User: A cysteine sits midway along a largely hydrophobic helix of the target, a cyclic nucleotide-binding domain-containing protein from Alphaproteobacteria. An 89-residue minibinder is modelled against that helix.

Target: MLAHVVSGGKEFSVGQDLVSEGSRPIYSTLLVEGLAARYKVLENGGRQFTSLQVPGDFVDLHAFLLKTMDHGIVALSLCRVMFADHTKLRVITEKAPHLGRLLWLDTLVDAAIHREWIVAMGRRSKVSHLAHLICELFIRLQVVGHTNGTSFNLG

Starting binder: HSRAEIEAEVARLKKENDEAMKRLLATDPDDSEKKREIFREIVSLMAQILSYSDDAIDRMEARILAASLKHPPSLQIVDGFIAILKLSQ

Predicted complex (target, then binder):
Amino acid sequence: MLAHVVSGGKEFSVGQDLVSEGSRPIYSTLLVEGLAARYKVLENGGRQFTSLQVPGDFVDLHAFLLKTMDHGIVALSLCRVMFADHTKLRVITEKAPHLGRLLWLDTLVDAAIHREWIVAMGRRSKVSHLAHLICELFIRLQVVGHTNGTSFNLG
Amino acid sequence: HSRAEIEAEVARLKKENDEAMKRLLATDPDDSEKKREIFREIVSLMAQILSYSDDAIDRMEARILAASLKHPPSLQIVDGFIAILKLSQ
């Protein structure tokens, strides 16, 4: 359904930003293949990851309404992406309210994942946080594969 | 085992885990078999460490990690983990 609004294609190598913190994109980025992470740069120059992104995610959908990216998005593997123009997304939200609710659901799921990251980071153990990340990858990559039953190329 | 014995074993396992992570980062990126082998070692060590935890979520994740060792991990997961280690503090 939303496939009609995505176009183009671009590849990113490990360590390249898909989206830069502070940017004001006029499109949102759909991750088609690969893994990515949201991060902020700390005062000491280090990166603090705040979430993982898997195939099927719009890595920056919140910028559709908020306009400015509050985090960077970096490739953890070779990534392939497609772009959804914000003008086309706006038309969808105006003409197809059920699709607008699906976009809203996407951001709520994203927020829920961030809340789980806050819990994992609050446990203060490096091992616990890394184990959570590994468990999340196992679950999310399997769910993407199961959700598309007949199309496993998404995860 | 006494509390002190458990704490000593956890400390030993954490040291082994840190060394395995260093070996993983030093592994030739094209040596897929070695990357998988070291990743499995790390997952096994994490499962052991977390099995001693007082936190029920940690123990549940230990069981998930231990179960994952039944099958070889995908390179997508292994390489993602390597990238997390390289690109974060």
């Amino acid at each position: 359904m939303l496939a009609h609004v995505v176009s183009g294609g671009k590849e990113f190598s490990v360590g390249q930003d898909l989206v830069s913190e502070g940017s004001r994109p006029i499109y949102s980025t759909l991750l088609v293949e690969g893994l990515a992470a949201r991060y902020k740069v700390l005062e000491n120059g280090g990166r603090q990851f705040t979430s993982l992104q898997v195939p099927g995610d719009f890595v920056d959908l919140h910028a559709f309404l908020l306009k400015t990216m509050d985090h960077g998005i970096v490739a953890l593997s070779l990534c392939r992406v497609m772009f959804a123009d914000h003008t086309k997304l706006r038309v969808i939200t105006e003409k197809a309210p059920h699709l607008g609710r699906l976009l809203w659901l996407d951001t709520l799921v994203d927020a829920a994942i961030h809340r789980e990251w806050i819990v994992a980071m609050g446990r203060r153990s490096k091992v616990s946080h890394l184990a959570h990340l590994i468990c999340e990858l196992f679950i999310r990559l399997q769910v993407v594969g199961h959700t598309n039953g007949t199309s496993f190329n998404l995860g | 085992h006494s509390r002190a014995e458990i704490e000593a074993e956890v400390a030993r396992l954490k040291k082994e885990n840190d060394e395995a992570m260093k070996r993983l980062l030093a592994t030739d990126p094209d040596d897929s078999e070695k990357k998988r082998e070291i990743f499995r070692e790390i997952v096994s060590l994490m499962a052991q460490i977390l099995s001693y935890s007082d936190d029920a979520i940690d123990r549940m994740e230990a069981r998930i990690l231990a179960a994952s060792l039944k099958h070889p991990p995908s390179l997508q997961i292994v390489d993602g983990f390597i990238a997390i280690l390289k690109l974060s503090q």

How are mutations judged?

Advisor: Each round is compared with the baseline, the best design so far. All structures and outcomes are computed predictions, not measurements of binding. Mutated residues are the binder's, and the residues they touch are the target's.

User: The opening round changes aspartate 55 to lysine, glutamate 61 to tryptophan and glutamine 76 to isoleucine. Asp55 pairs with Arg123, Glu61 touches His132 and Cys135, and Gln76 meets Leu35 and Leu141. What happens?

Advisor: The design ranks lower, with no reliable placement on the target. Removing acids near a basic patch may contribute.

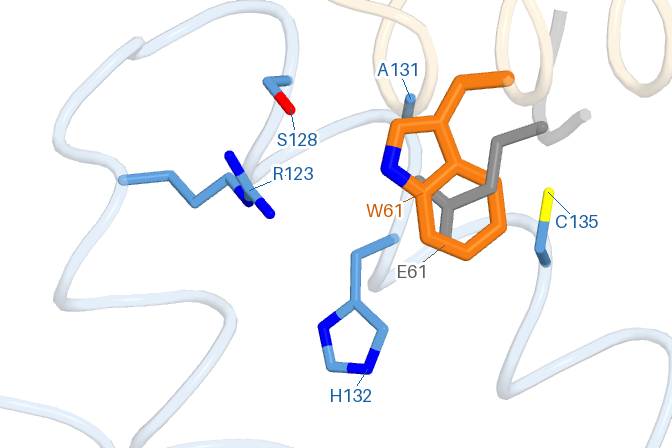
Glutamate 61 to tryptophan near His132 and Cys135, with the old side chain gray, the new one orange and target residues blue. Throughout, dashed lines are the polar contacts of just the one model drawn; the discussion ignores those that don't recur across predictions.

User: What about methionine 21 to isoleucine and isoleucine 64 to phenylalanine? They rest on Leu130 and Cys135, respectively.

Advisor: The modelled interface improves, and both mutations enter the baseline. Ile21 only grazes Leu130, while Phe64 spans Cys135, Phe138 and Ile139. The ring's wider hydrophobic reach is a plausible cause, though it is not tested alone.

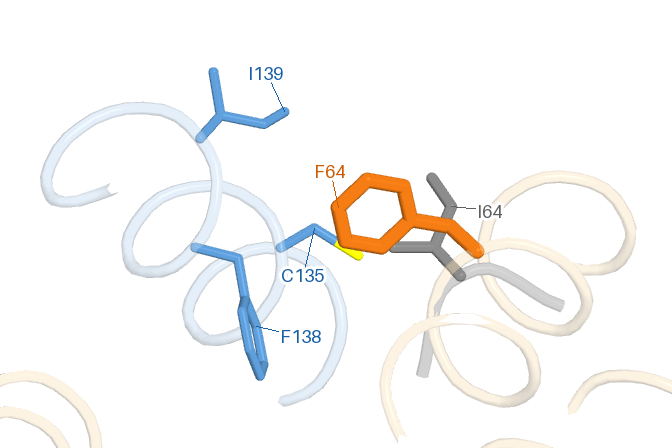
Isoleucine 64 to phenylalanine, with Cys135, Phe138 and Ile139.

User: And leucine 65 to isoleucine with leucine 87 to tyrosine? Leu65 lies against Ala131, Ile134 and Cys135, and Leu87 against Gly15.

Advisor: This pair ranks lower. Tyr87 moves to Val14 and Leu76, and Ile65 hardly reaches its neighbors. Branching nearer the backbone may fit that surface less well.

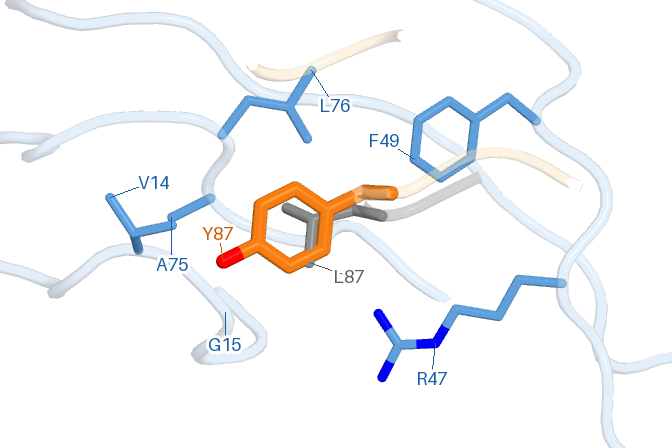
Leucine 87 to tyrosine, with Val14, Gly15 and Leu76.

User: Suppose leucine 65 to histidine comes with aspartate 55 to serine and glutamine 89 to leucine. Leu65 has those same partners, while Asp55 now just brushes Arg123, and Gln89 Gly46.

Advisor: The modelled interface deteriorates sharply, leaving no trustworthy arrangement. A polar ring at hydrophobic position 65 is one suspect.

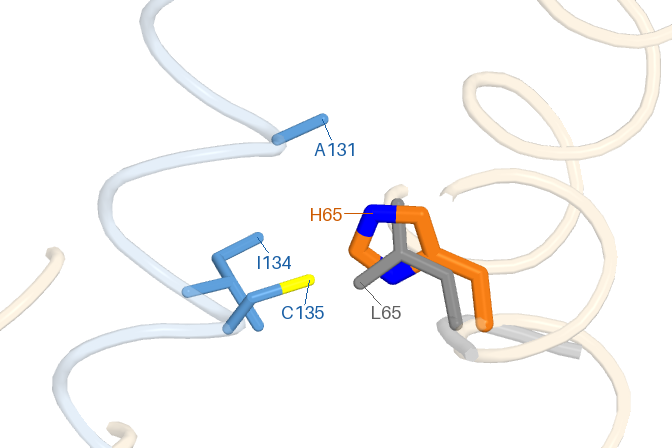
Leucine 65 to histidine, with Ala131, Ile134 and Cys135.

User: Next come leucine 50 to phenylalanine, leucine 65 to isoleucine and glutamine 76 to arginine. Leu50 covers Val127 and Ser128, Leu65 the patch around Ile134, and Gln76 Leu141.

Advisor: The design ranks far lower and cannot be placed with confidence. Every replacement of Leu65 has accompanied a decline, suggesting its shape matters, but other mutations are always present.

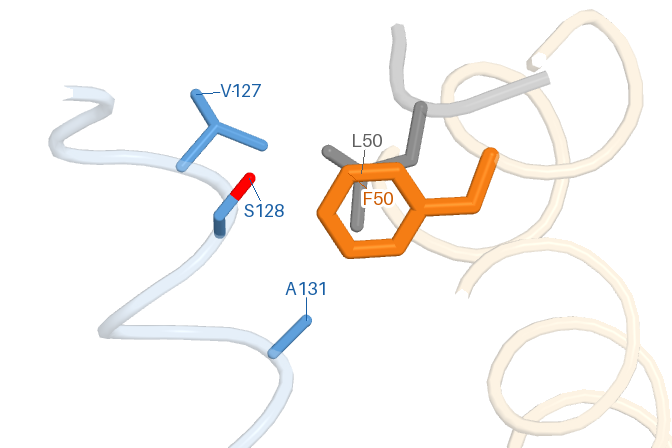
Leucine 50 to phenylalanine, with Val127, Ser128 and Ala131.

User: How do glycine 80 to aspartate and glutamine 89 to threonine fare? Gly80 skims Leu35 and Leu137, and Gln89 skims Gly46.

Advisor: They rank lower, and the binder's position is uncertain. Burying a charge beside leucines could be costly.

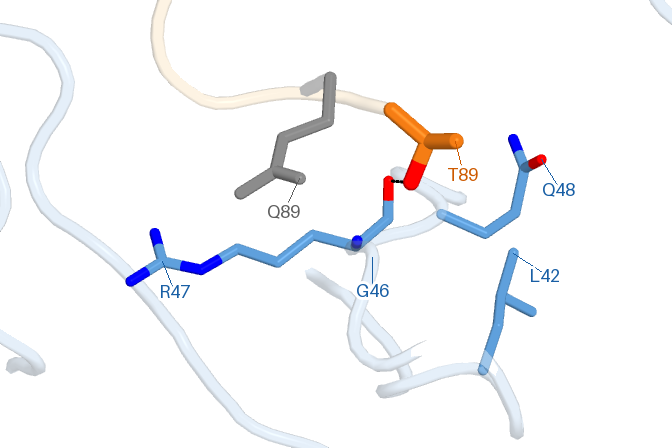
Glutamine 89 to threonine, with Gly46, Arg47 and Gln48.

User: Take aspartate 58 to arginine and glutamate 61 to glutamine. Both acids form salt bridges with Arg124; Asp58 also hydrogen-bonds to Ser128, and Glu61 to His132.

Advisor: The modelled interface deteriorates. Arg58 lands near the similarly charged Arg123, and Gln61 keeps no stable contact. Repulsion and lost salt bridges probably both count.

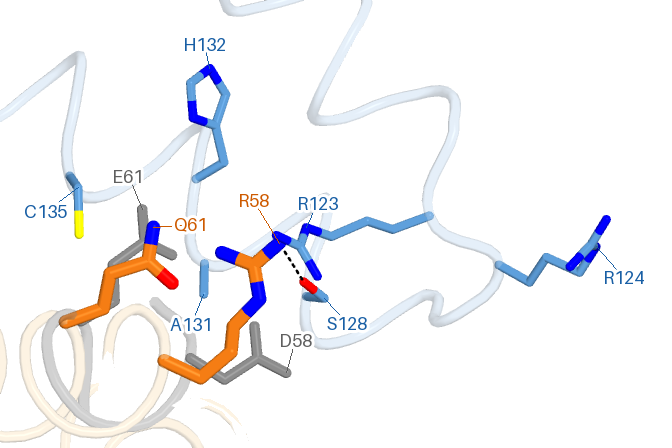
Aspartate 58 to arginine and glutamate 61 to glutamine, with Arg123, Arg124 and His132.

User: What of aspartate 55 to tyrosine, leucine 75 to threonine and alanine 83 to leucine? Asp55 grazes Arg123, Leu75 has no regular partner, and Ala83 touches Leu76.

Advisor: Together they rank lower. Leu83 adds Val14, while Tyr55 and Thr75 gain nothing. Contacts shift near the binder's tail without clearly explaining the drop.

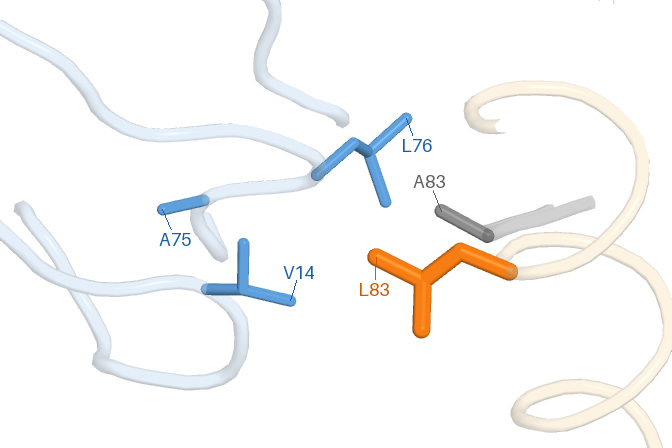
Alanine 83 to leucine, with Val14, Ala75 and Leu76.

User: Consider leucine 50 to isoleucine, glutamate 61 to lysine and leucine 85 to phenylalanine. Leu50 contacts Val127 and Ser128, Glu61 holds Arg124 and His132, and Leu85 brushes Leu130.

Advisor: The result ranks below the baseline. Phe85 settles against Leu130, but Ile50 loosens, and Lys61 keeps the His132 hydrogen bond without the salt bridge. Charge reversal may outweigh the added packing.

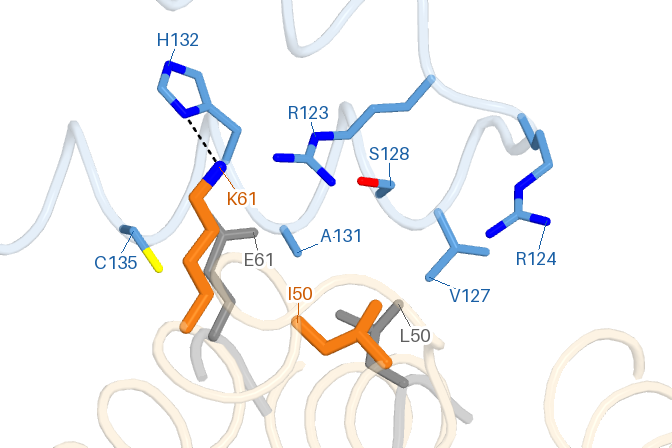
Glutamate 61 to lysine and leucine 50 to isoleucine, with Arg124, Val127 and His132.

User: And isoleucine 57 to aspartate with glutamate 61 to aspartate? Ile57 lightly touches Arg124, and Glu61 engages Arg124, His132 and Cys135.

Advisor: The modelled interface improves greatly, making this the baseline. Both aspartates keep their predecessors' contacts, so those don't explain the gain. Extra negative charge near the arginines, or a shorter, less flexible acid at 61, might.

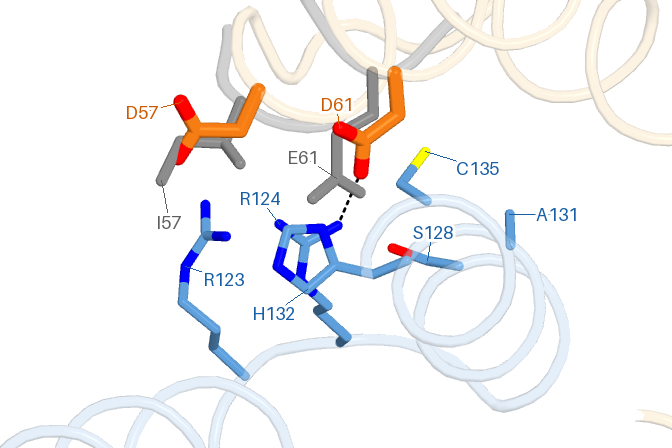
Isoleucine 57 to aspartate and glutamate 61 to aspartate, with Arg123, Arg124 and His132.

User: What follows from phenylalanine 39 to glutamine and glutamine 76 to asparagine? Phe39 sits on Ile134 and Phe138, and Gln76 on Leu141.

Advisor: A much lower ranking. Gln39 scarcely meets Phe138, and Asn76 leaves Leu141 for a faint contact with Asn153. Both changes seem to uncover hydrophobic surface.

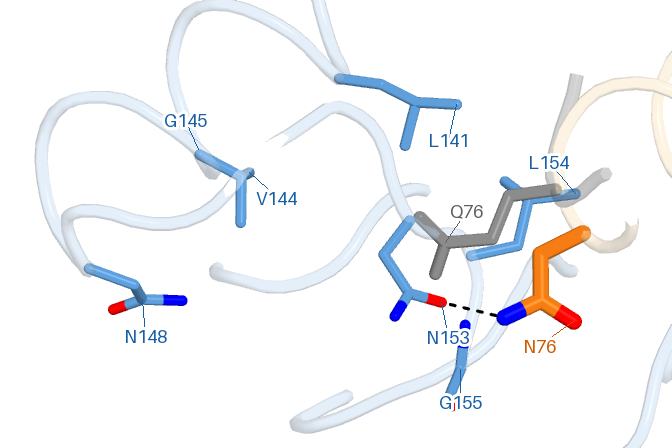
Glutamine 76 to asparagine, with Leu141 and Asn153.

User: Then phenylalanine 39 to histidine, with glutamine 89 to proline? Phe39 has the same partners, and Gln89 now hydrogen-bonds to Gln48 and, backbone to backbone, Arg47.

Advisor: The modelled interface deteriorates severely. His39 only grazes Ile134, and Pro89, lacking a backbone NH, makes no lasting contact. Both polar replacements suggest that position 39 needs hydrophobic bulk, though neither is isolated.

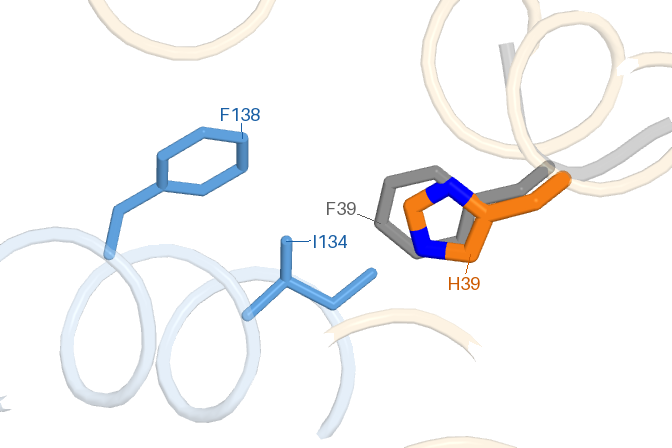
Phenylalanine 39 to histidine, with Ile134 and Phe138.

User: How about aspartate 58 to threonine and alanine 83 to leucine? Asp58 bonds to Arg124 and Ser128, and Ala83 meets Leu76.

Advisor: The ranking is essentially unchanged, and the baseline stays. Thr58 hydrogen-bonds to both partners, and Leu83 touches Val14, Gly15 and Leu76. A salt bridge at 58 may be dispensable, or the effects may cancel.

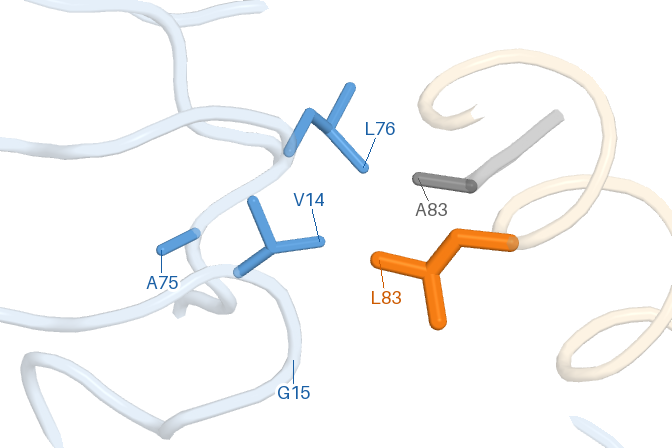
Alanine 83 to leucine, with Val14, Gly15 and Leu76.

User: Now isoleucine 77 to glutamate, alanine 83 to glycine and leucine 85 to glutamine. Ile77 contacts Leu137, Phe138 and Leu141; Ala83, Leu76; and Leu85, Leu130.

Advisor: The modelled interface holds about level, so the baseline stands. Glu77 retains Phe138 and Leu141, Gln85 retains Leu130, and Gly83 nearly loses Leu76. The carbon stems of these polar side chains may supply enough packing.

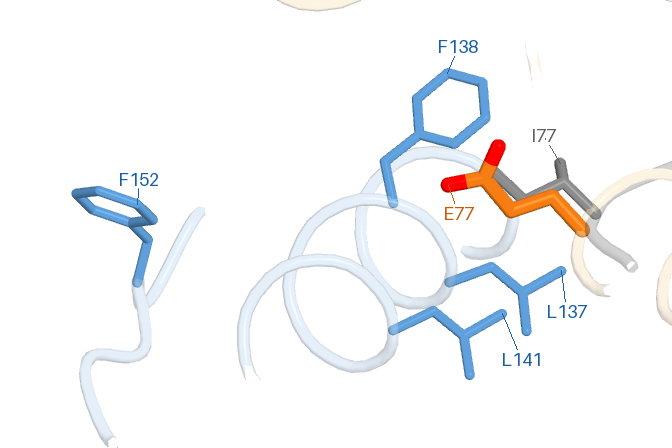
Isoleucine 77 to glutamate, with Leu137, Phe138 and Leu141.

User: What about aspartate 58 to glutamate, leucine 75 to methionine and glycine 80 to alanine? Asp58 holds Arg124 and Ser128, Leu75 has no steady partner, and Gly80 skims Leu35 and Leu137.

Advisor: The design ranks higher, and all three are carried forward. Glu58 keeps only Ser128, Met75 remains uninvolved, and Ala80 rests on Leu137. Its methyl group may fill a gap and stabilize the binder's helix.

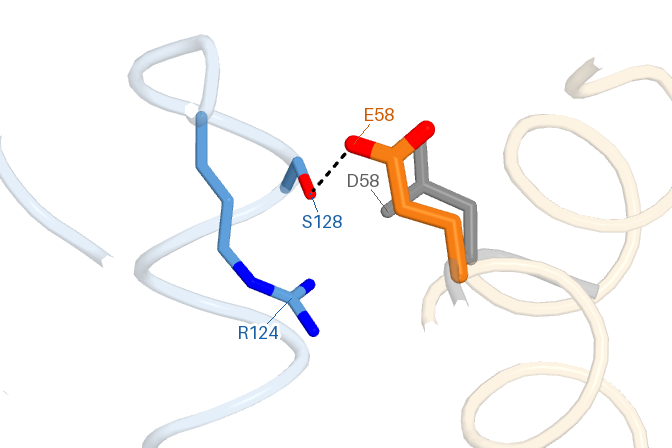
Aspartate 58 to glutamate, with Arg124 and Ser128.

User: Take glutamate 58 to aspartate, aspartate 61 to leucine and phenylalanine 64 to isoleucine. Glu58 bonds to Ser128; Asp61 engages Arg124, His132 and Cys135; and Phe64 covers Cys135, Phe138 and Ile139.

Advisor: This ranks lower. Asp58 regains Arg124, but Leu61 merely leans on His132, and Ile64 keeps only Cys135. The restored salt bridge apparently cannot offset those losses.

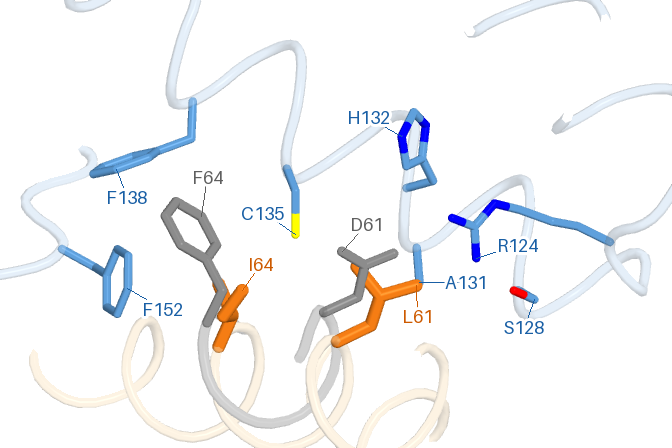
Aspartate 61 to leucine and phenylalanine 64 to isoleucine, with His132, Cys135 and Phe138.

User: And glutamate 58 to valine with aspartate 61 to asparagine, starting from those same contacts around Ser128, Arg124 and His132?

Advisor: The modelled interface deteriorates steeply. Val58 cannot hydrogen-bond through its side chain, and Asn61 retains only Cys135. Asparagine is about aspartate's size, which points to charge, although valine may share the blame.

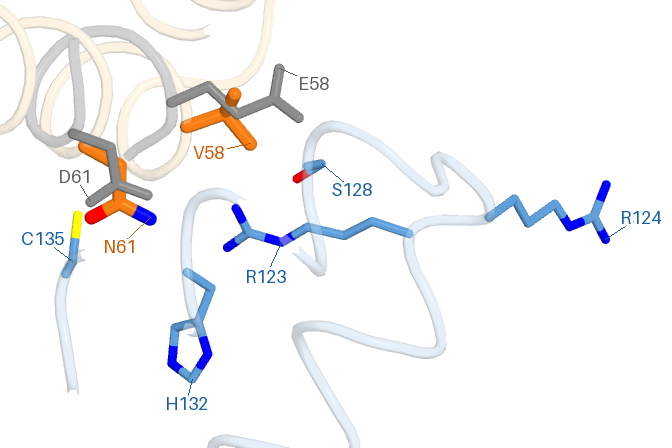
Aspartate 61 to asparagine and glutamate 58 to valine, with Arg124, Ser128 and His132.

User: What do serine 68 to isoleucine and serine 88 to tryptophan do? Ser68 touches Phe138, and Ser88 touches Phe49.

Advisor: They rank far lower. Both keep their partners, and Trp88 adds Trp117 and His129. Elsewhere, binder Phe39 loses Phe138 and binder Asp61 loses its His132 hydrogen bond, so the bulk may push the binder out of position.

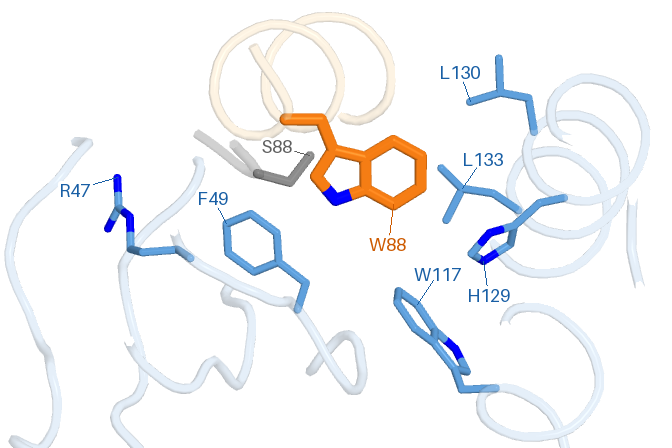
Serine 88 to tryptophan, with Phe49, Trp117 and His129.

User: Which design is best overall?

Advisor: The baseline that gained Ala80. It ranks far above the start, with a confidently predicted interface, and carries Ile21, Asp57, Glu58, Asp61, Phe64, Met75 and Ala80.

Final binder: HSRAEIEAEVARLKKENDEAIKRLLATDPDDSEKKREIFREIVSLMAQILSYSDDADERMDARFLAASLKHPPSMQIVDAFIAILKLSQ

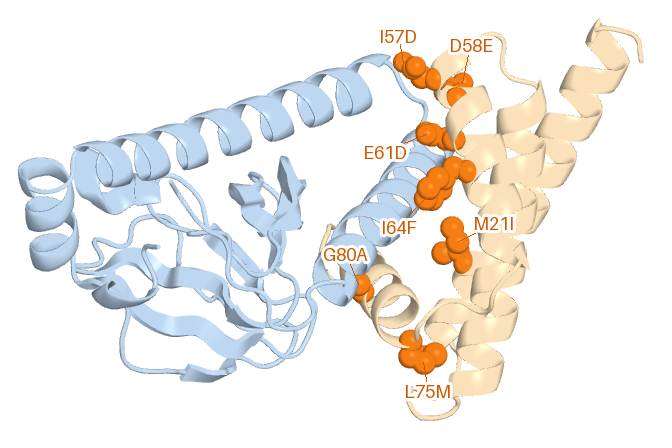
The final complex, with the target pale blue, the binder pale orange and side chains differing from the start as orange spheres.

User: So what does this target want?

Advisor: The predictions favor hydrophobic cover along the target helix from Val127 to Leu141. Binder Phe39, Met46, Leu50 and Leu65 provide its center, Phe64 reaches Phe138 and Ile139, small Ala80 meets Leu137, and Ile84 extends to Phe49 and Leu76.

Facing target Arg124, Ser128 and His132, they favor acids at binder positions 57 and 61, with aspartate at 61, and a hydrogen-bonding side chain at 58. Binder positions 77, 83 and 85 appear more tolerant.

They disfavor positive charge at 58 or 61, a neutral residue at 61, polar residues at 39, replacing Leu65 or Gln76, charge at 80, and bulk at 68 and 88 together. Since mutations always come in groups, each preference is an inference.